The target is 2-amino-4-hydroxy-6-hydroxymethyldihydropteridine pyrophosphokinase from Bacteroidota.

Target sequence: MNKVYLLLGTNLGEKENNIDKACEGIENEIGLIYDLSPIYETEPHGFKHESNFLNRVVCIRTCFSADEVLEKILAIELKMGRTRTGGDYQARVIDIDILFFGDQIIEKPGLIVPHPRLQDRKFVLIPLNEIASDLIHPTLKKSVSELLEKCYDEGMVKKYQSTKE

Starting minibinder sequence: QREEEENREALQAFLLQLKAQAGGRETLPREPLERFMEERGLSPEGRAKARENFDEFAELYRERLRR

All structures and changes in binding described here are computational predictions, and none has been checked by measurement.

The first variant, E56K, is made from the starting design, which serves as the parent until a variant improves on it. E56, in helix 3 of the binder, lies against target M1, hydrogen-bonds to its backbone and forms a salt bridge with target R61. The E56K variant is predicted to bind much less strongly. No reliable bound arrangement emerges for it, so its contacts cannot be described. The likely cause is that lysine turns the attraction to R61 into repulsion. The parent is retained.

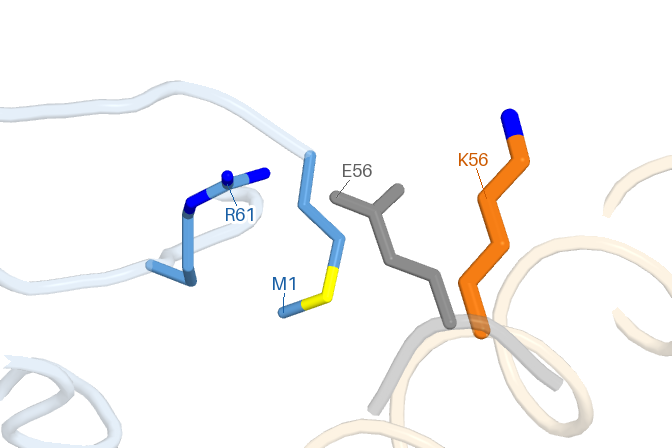
E56K beside target M1 and R61, with the old side chain in gray, the new one in orange and target residues in blue. Each close-up shows one of several predicted models, with close polar atoms joined by dashes; the description keeps to bonds found in a majority of the models.

A13E alters a position in helix 1 where alanine has no consistent contact with the target. In terms of predicted binding, A13E makes the binder superior to the parent. The glutamate rests against target F64 and forms a salt bridge with target K72. The longer side chain appears to reach surface that alanine leaves unused, although the nonpolar and electrostatic contributions cannot be separated. This variant becomes the parent.

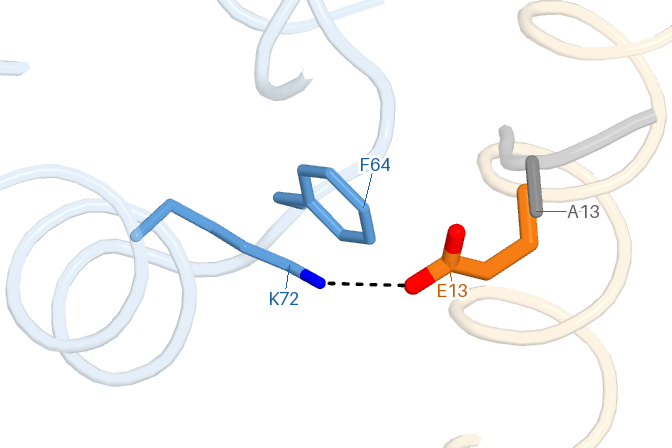
A13E with target F64 and K72.

E9I replaces a helix 1 glutamate that touches target F64 and E68, placing its negative charge near that of E68. With this replacement, the binder's predicted affinity climbs. Isoleucine stays against E68 but no longer touches F64. Since the gain comes without any new contact at this position, relief of charge repulsion is the most plausible explanation. E9I is carried forward, and the parent is now A13E+E9I.

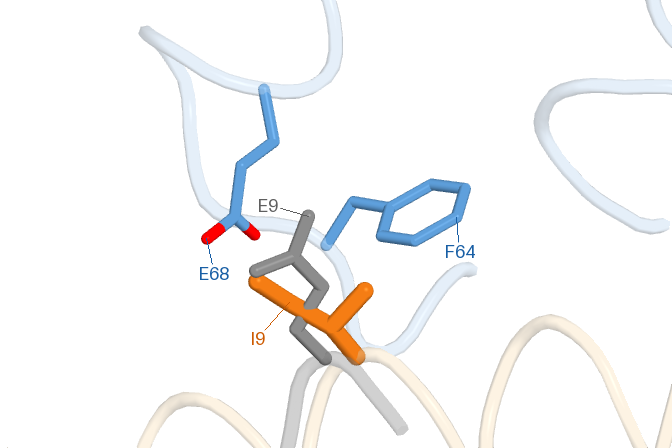
E9I with target F64 and E68.

K19E reverses the charge of a helix 1 lysine that forms a salt bridge with target E27 and lies against target L32. The K19E variant is expected to bind far less strongly than the parent. The new glutamate sits near the like charge of E27, and both original contacts are gone. In helix 3, binder R64 also loses its hydrogen bond to the backbone of target I33. Repulsion from E27 may therefore disturb more than the replaced residue, and K19 is kept.

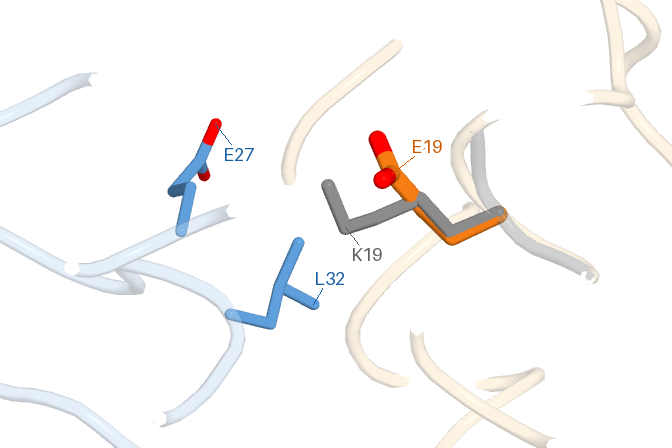
K19E with target E27 and L32.

Q12L replaces a helix 1 glutamine that hydrogen-bonds to the backbones of target I30 and C63 and fits against target T62, C63 and F64. As a binder of this target, the variant is predicted to be far inferior to the parent. The prediction cannot place it on the target with any certainty. Leucine is similar in size to glutamine but has no amide, so it would leave the target's backbone groups covered and without partners. This suggests that Q12 is a polar anchor, and it remains in the design.

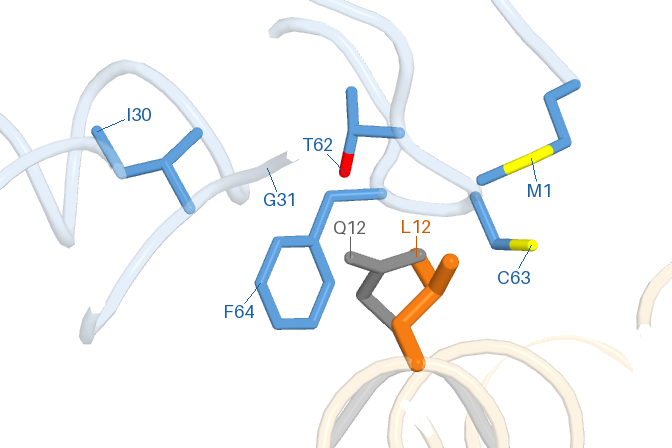
Q12L, laid onto the parent's pose, with target M1, I30, G31, T62, C63 and F64.

L60M changes a leucine in helix 3 that sits against target Y34 and R61. Where this replacement is made, the computed affinity slips. Methionine touches the same target residues, so the contacts alone do not account for the decline. One possibility is that the flexible, unbranched chain fills the space less snugly than leucine and gives up more freedom on binding. The parent is unchanged.

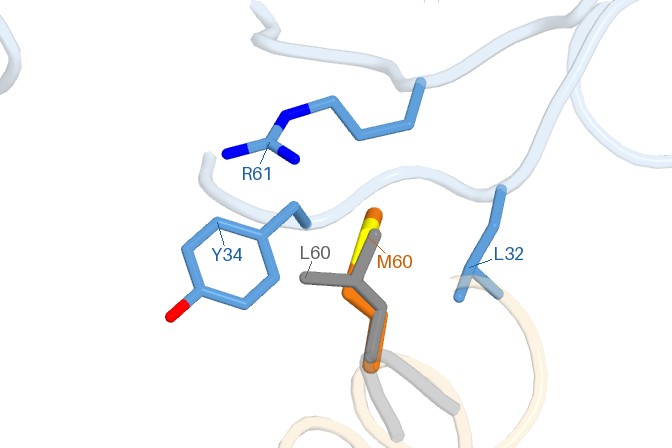
L60M with target L32, Y34 and R61.

I9R returns to position 9 of helix 1, where the parent's isoleucine touches target E68. The I9R variant is predicted to bind about as strongly as the parent. Arginine lies along target F64 and E68 and forms a salt bridge with E68, yet these additions bring no clear benefit. The cost of stripping water from the charged groups and ordering a long side chain may offset them. Taken with E9I, the result suggests that avoiding a negative charge matters more here than supplying a positive one. I9 stays.

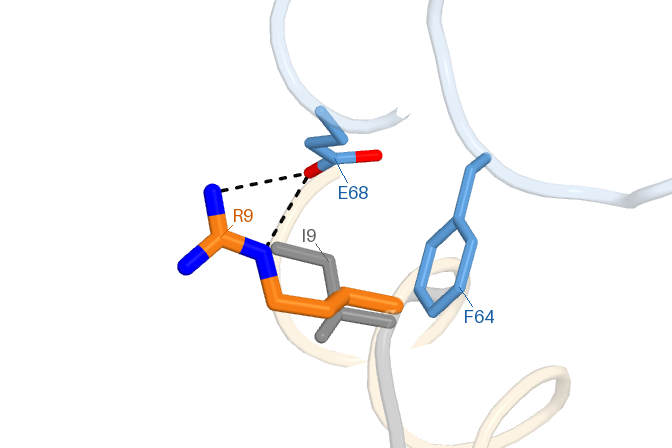
I9R with target F64 and E68.

L16W enlarges a helix 1 leucine that rests on target E29, I30 and G31, at the end of a target helix. In terms of modelled binding, L16W leaves the binder far inferior to the parent. No dependable complex is obtained. Target G31 has no side chain, so the binder approaches the backbone directly here, and a rigid indole ring is probably too bulky for that close fit. The replacement is not adopted.

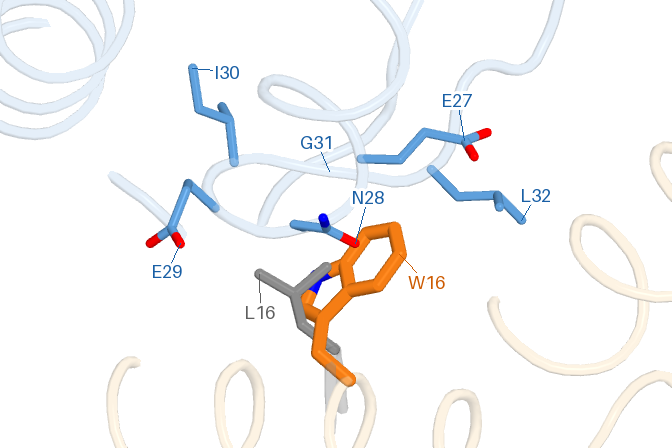
L16W with the target segment from E27 to L32.

L60V shortens the helix 3 leucine that contacts target Y34 and R61. With valine in its place, the expected affinity drops sharply. Valine still touches Y34 and R61 and also meets target L32, so the loss is not evident from the contacts. A shorter side chain may fill the site less completely, and branching next to the backbone makes valine less suited to a helix. As with methionine, nonpolar character alone seems insufficient, and L60 is retained.

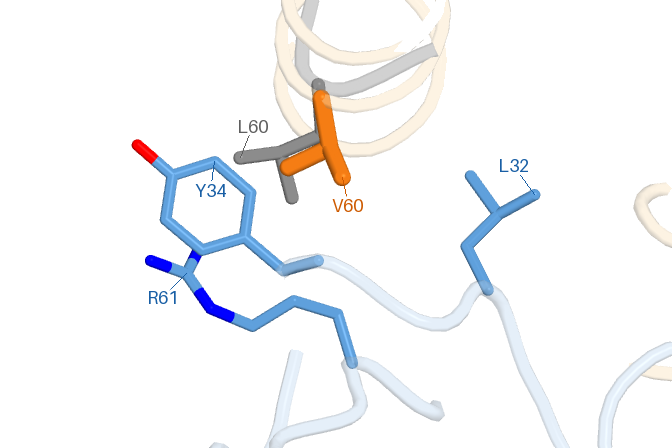
L60V with target L32, Y34 and R61.

Y61A removes the aromatic ring from binder Y61, a helix 3 residue that leans on target L32. The Y61A variant is computed to bind much less strongly. Alanine makes only marginal contact with L32. The ring likely covers this nonpolar target residue and may also help hold neighboring binder side chains in place, which could explain so large an effect from a limited contact. The parent keeps its tyrosine.

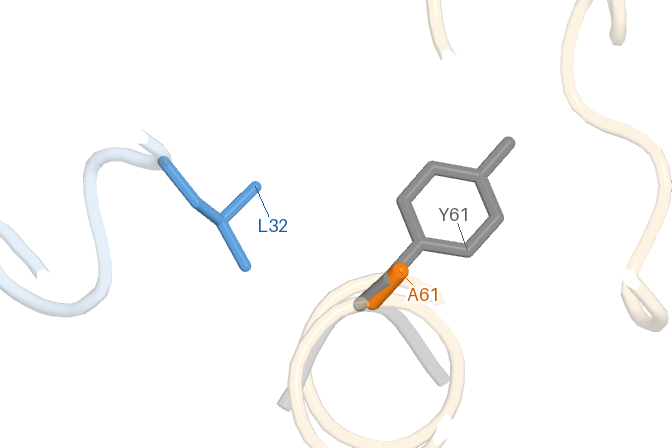
Y61A with target L32.

R8V replaces a helix 1 arginine that, in the current parent, lies against target C63, hydrogen-bonds to its backbone and forms a salt bridge with target E68. For binding the target, R8V is expected to make the design inferior to the parent. Valine preserves the contact with C63 but can make neither polar interaction. The hydrogen bond and salt bridge disappear together, so the decline probably reflects their loss but cannot be assigned to either alone. R8 is kept.

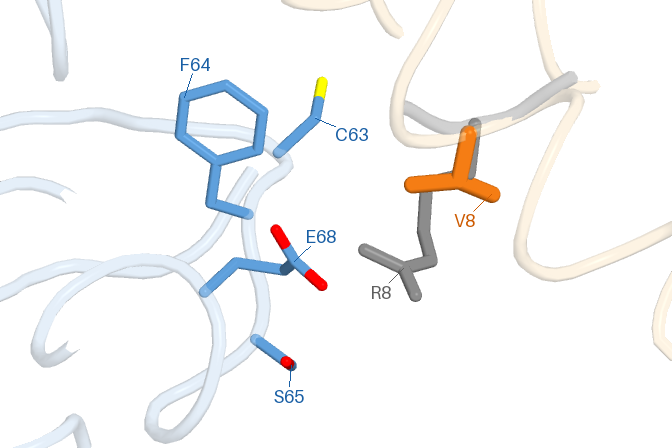
R8V with target C63, F64, S65 and E68.

E56D keeps the negative charge of the helix 3 glutamate that pairs with target R61, touches target M1 and hydrogen-bonds to the M1 backbone. Where E56D is made, the predicted affinity falls, though less steeply than with E56K. Aspartate still touches M1 but loses both the hydrogen bond and the salt bridge. Being shorter by a methylene group, it apparently cannot bring its carboxylate to either partner. The position seems to require reach as well as charge, and the parent stands.

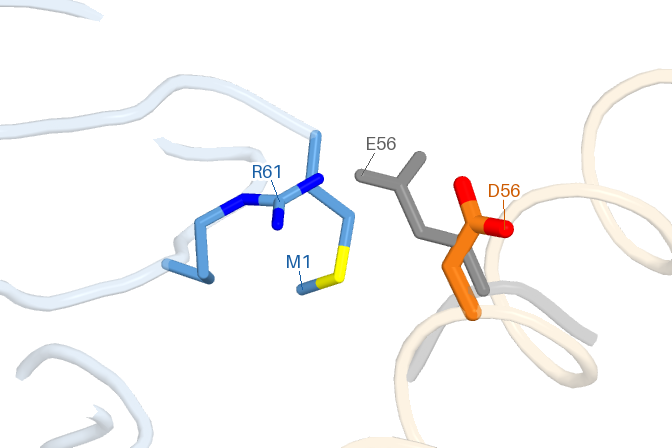
E56D with target M1 and R61.

L60E puts an acidic residue in place of the helix 3 leucine that lies against target Y34 and R61. The L60E variant is predicted to bind far less strongly. The glutamate touches target L32 and Y34 and forms no salt bridge with R61.

Other contacts shift as well. Binder K19 exchanges its salt bridge with target E27 for a hydrogen bond to target N28, and binder L16 leaves target G31. Binder E56 gains side-chain contact with R61 but loses its hydrogen bond to the target M1 backbone. An unpaired charge in a largely nonpolar site plausibly unsettles both contacting helices, and the variant is set aside.

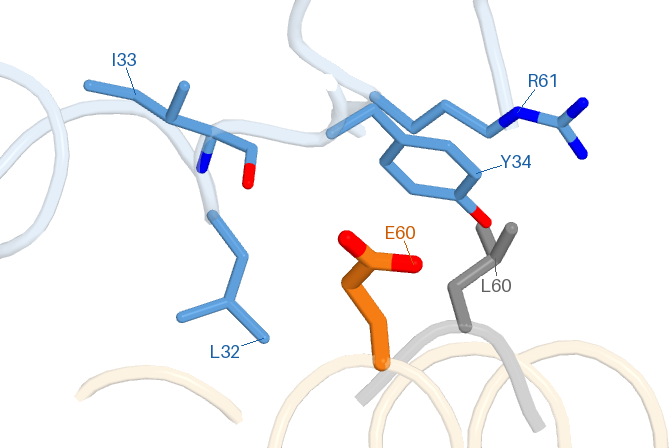
L60E with target L32, I33, Y34 and R61.

L16F introduces an aromatic ring in helix 1, where leucine meets target E29, I30 and G31. In predicted binding, L16F makes the binder far inferior to the parent. Phenylalanine keeps these contacts and extends to target N28 and F64, while binder L11 gains contact with target C63.

The neighboring residues fare less well. Binder Q12 gains a hydrogen bond to target T62, but loses its close fit against that residue and its hydrogen bond to the target I30 backbone. Binder E13 separates from F64. As with tryptophan, the ring seems too large, here widening its own contact at the expense of the Q12 anchor. L16 remains.

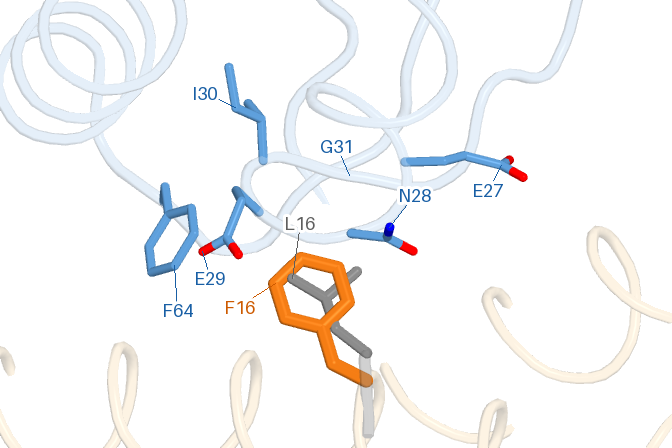
L16F with target E27, N28, E29, I30, G31 and F64.

E56R places arginine at the helix 3 position where glutamate engages target M1 and forms a salt bridge with target R61. With this replacement, the modelled affinity drops steeply. The arginine sits close to the positive charge of R61 and retains none of the glutamate's interactions. Both basic residues tested here do worse than aspartate, consistent with repulsion adding to the cost of the lost polar contacts. E56 is retained.

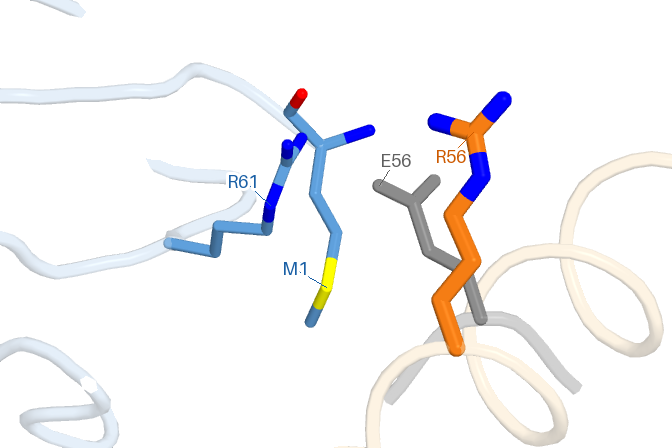
E56R with target M1 and R61.

N53Y replaces a helix 3 asparagine that, in the current parent, touches target C63. The N53Y variant is predicted to bind less strongly. Tyrosine also touches C63 and finds no additional partner, so the contacts offer no clear explanation. In the starting design, N53 also hydrogen-bonds to the backbone of target M1, which hints that a small polar side chain suits this spot better than a large ring. The parent is unchanged.

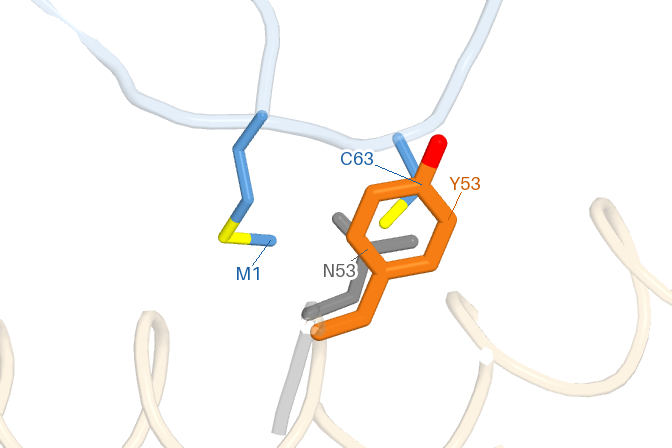
N53Y with target M1 and C63.

F57Y adds a hydroxyl group to a helix 3 phenylalanine that, in the parent, rests against target M1. In terms of computed binding, F57Y leaves the binder on par with the parent. Tyrosine contacts target L32 as well as M1. In helix 1, binder Q12 gains a hydrogen bond to target T62, and binder L16 extends to target N28 and F64. The hydroxyl forms no hydrogen bond with the target and seems merely tolerated. The variant is not carried forward.

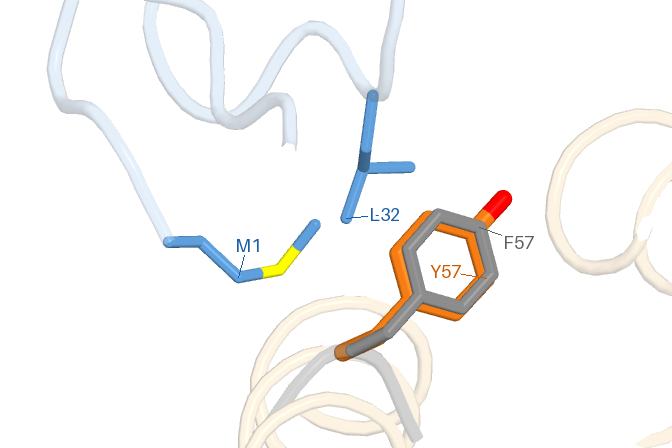
F57Y with target M1 and L32.

F57L exchanges the same phenylalanine, which touches target M1, for a smaller aliphatic residue. Where F57L is made, the binder's predicted affinity climbs. Leucine lies against target M1 and L32, binder Q12 gains a hydrogen bond to target T62, and binder L16 reaches target N28 and F64. The same contacts appear with F57Y, so they cannot by themselves explain the improvement. Leucine may simply fit between M1 and L32 with less strain than a flat ring. This replacement is carried forward.

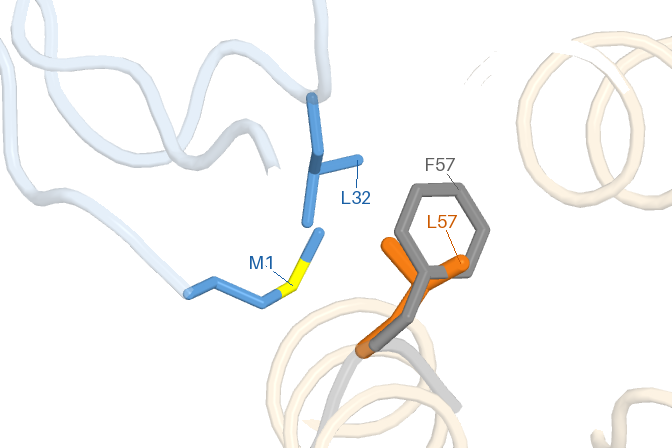
F57L with target M1 and L32.

The best design overall is E9I+A13E+F57L. It is predicted to bind far more strongly than the starting design, and its interface is modelled with confidence.

Final minibinder sequence: QREEEENRIALQEFLLQLKAQAGGRETLPREPLERFMEERGLSPEGRAKARENFDELAELYRERLRR

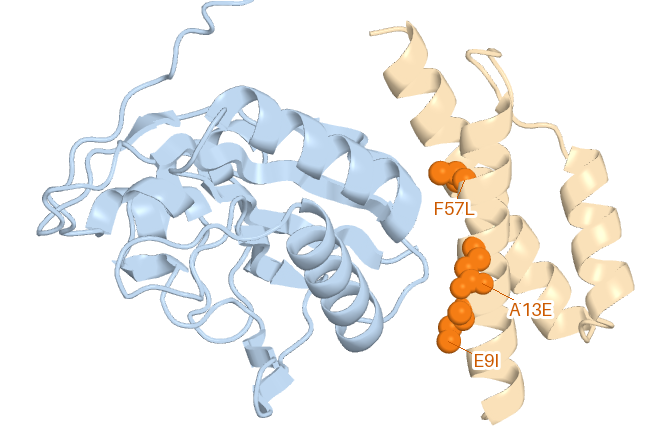
The whole final complex, with the target in pale blue, the binder in pale orange and the side chains that differ from the start as orange spheres.

On helix 1, the predictions favor glutamine at binder position 12, where it hydrogen-bonds to target T62 and the backbones of target I30 and C63, and leucine at 16, against target N28 to G31. They favor basic residues at 8 and 19, paired with target E68 and E27, respectively. Position 9, also beside E68, accepts isoleucine or arginine. Glutamate is preferred to alanine at 13, where it keeps its contact with target F64 in the final model, although the salt bridge with target K72 is no longer seen.

On helix 3, the predictions favor asparagine over tyrosine at 53 and a full-length glutamate at 56 to reach target M1 and R61. The nonpolar surface formed by target M1, L32 and Y34 is best served by leucines at binder positions 57 and 60, with tyrosine at 61. Binder E63, R64 and R67 add polar contacts with target E27 and I33 to D35, but their importance is untested.

The predictions disfavor like charges facing target E27, R61 or E68, loss of the amide at binder position 12, aromatic bulk at 16 and removal of the ring at 61. They also disfavor shortening the side chain at 56, and methionine, valine or glutamate at 60. Across these variants, matching charge, reach and shape appears to matter more than touching additional target residues.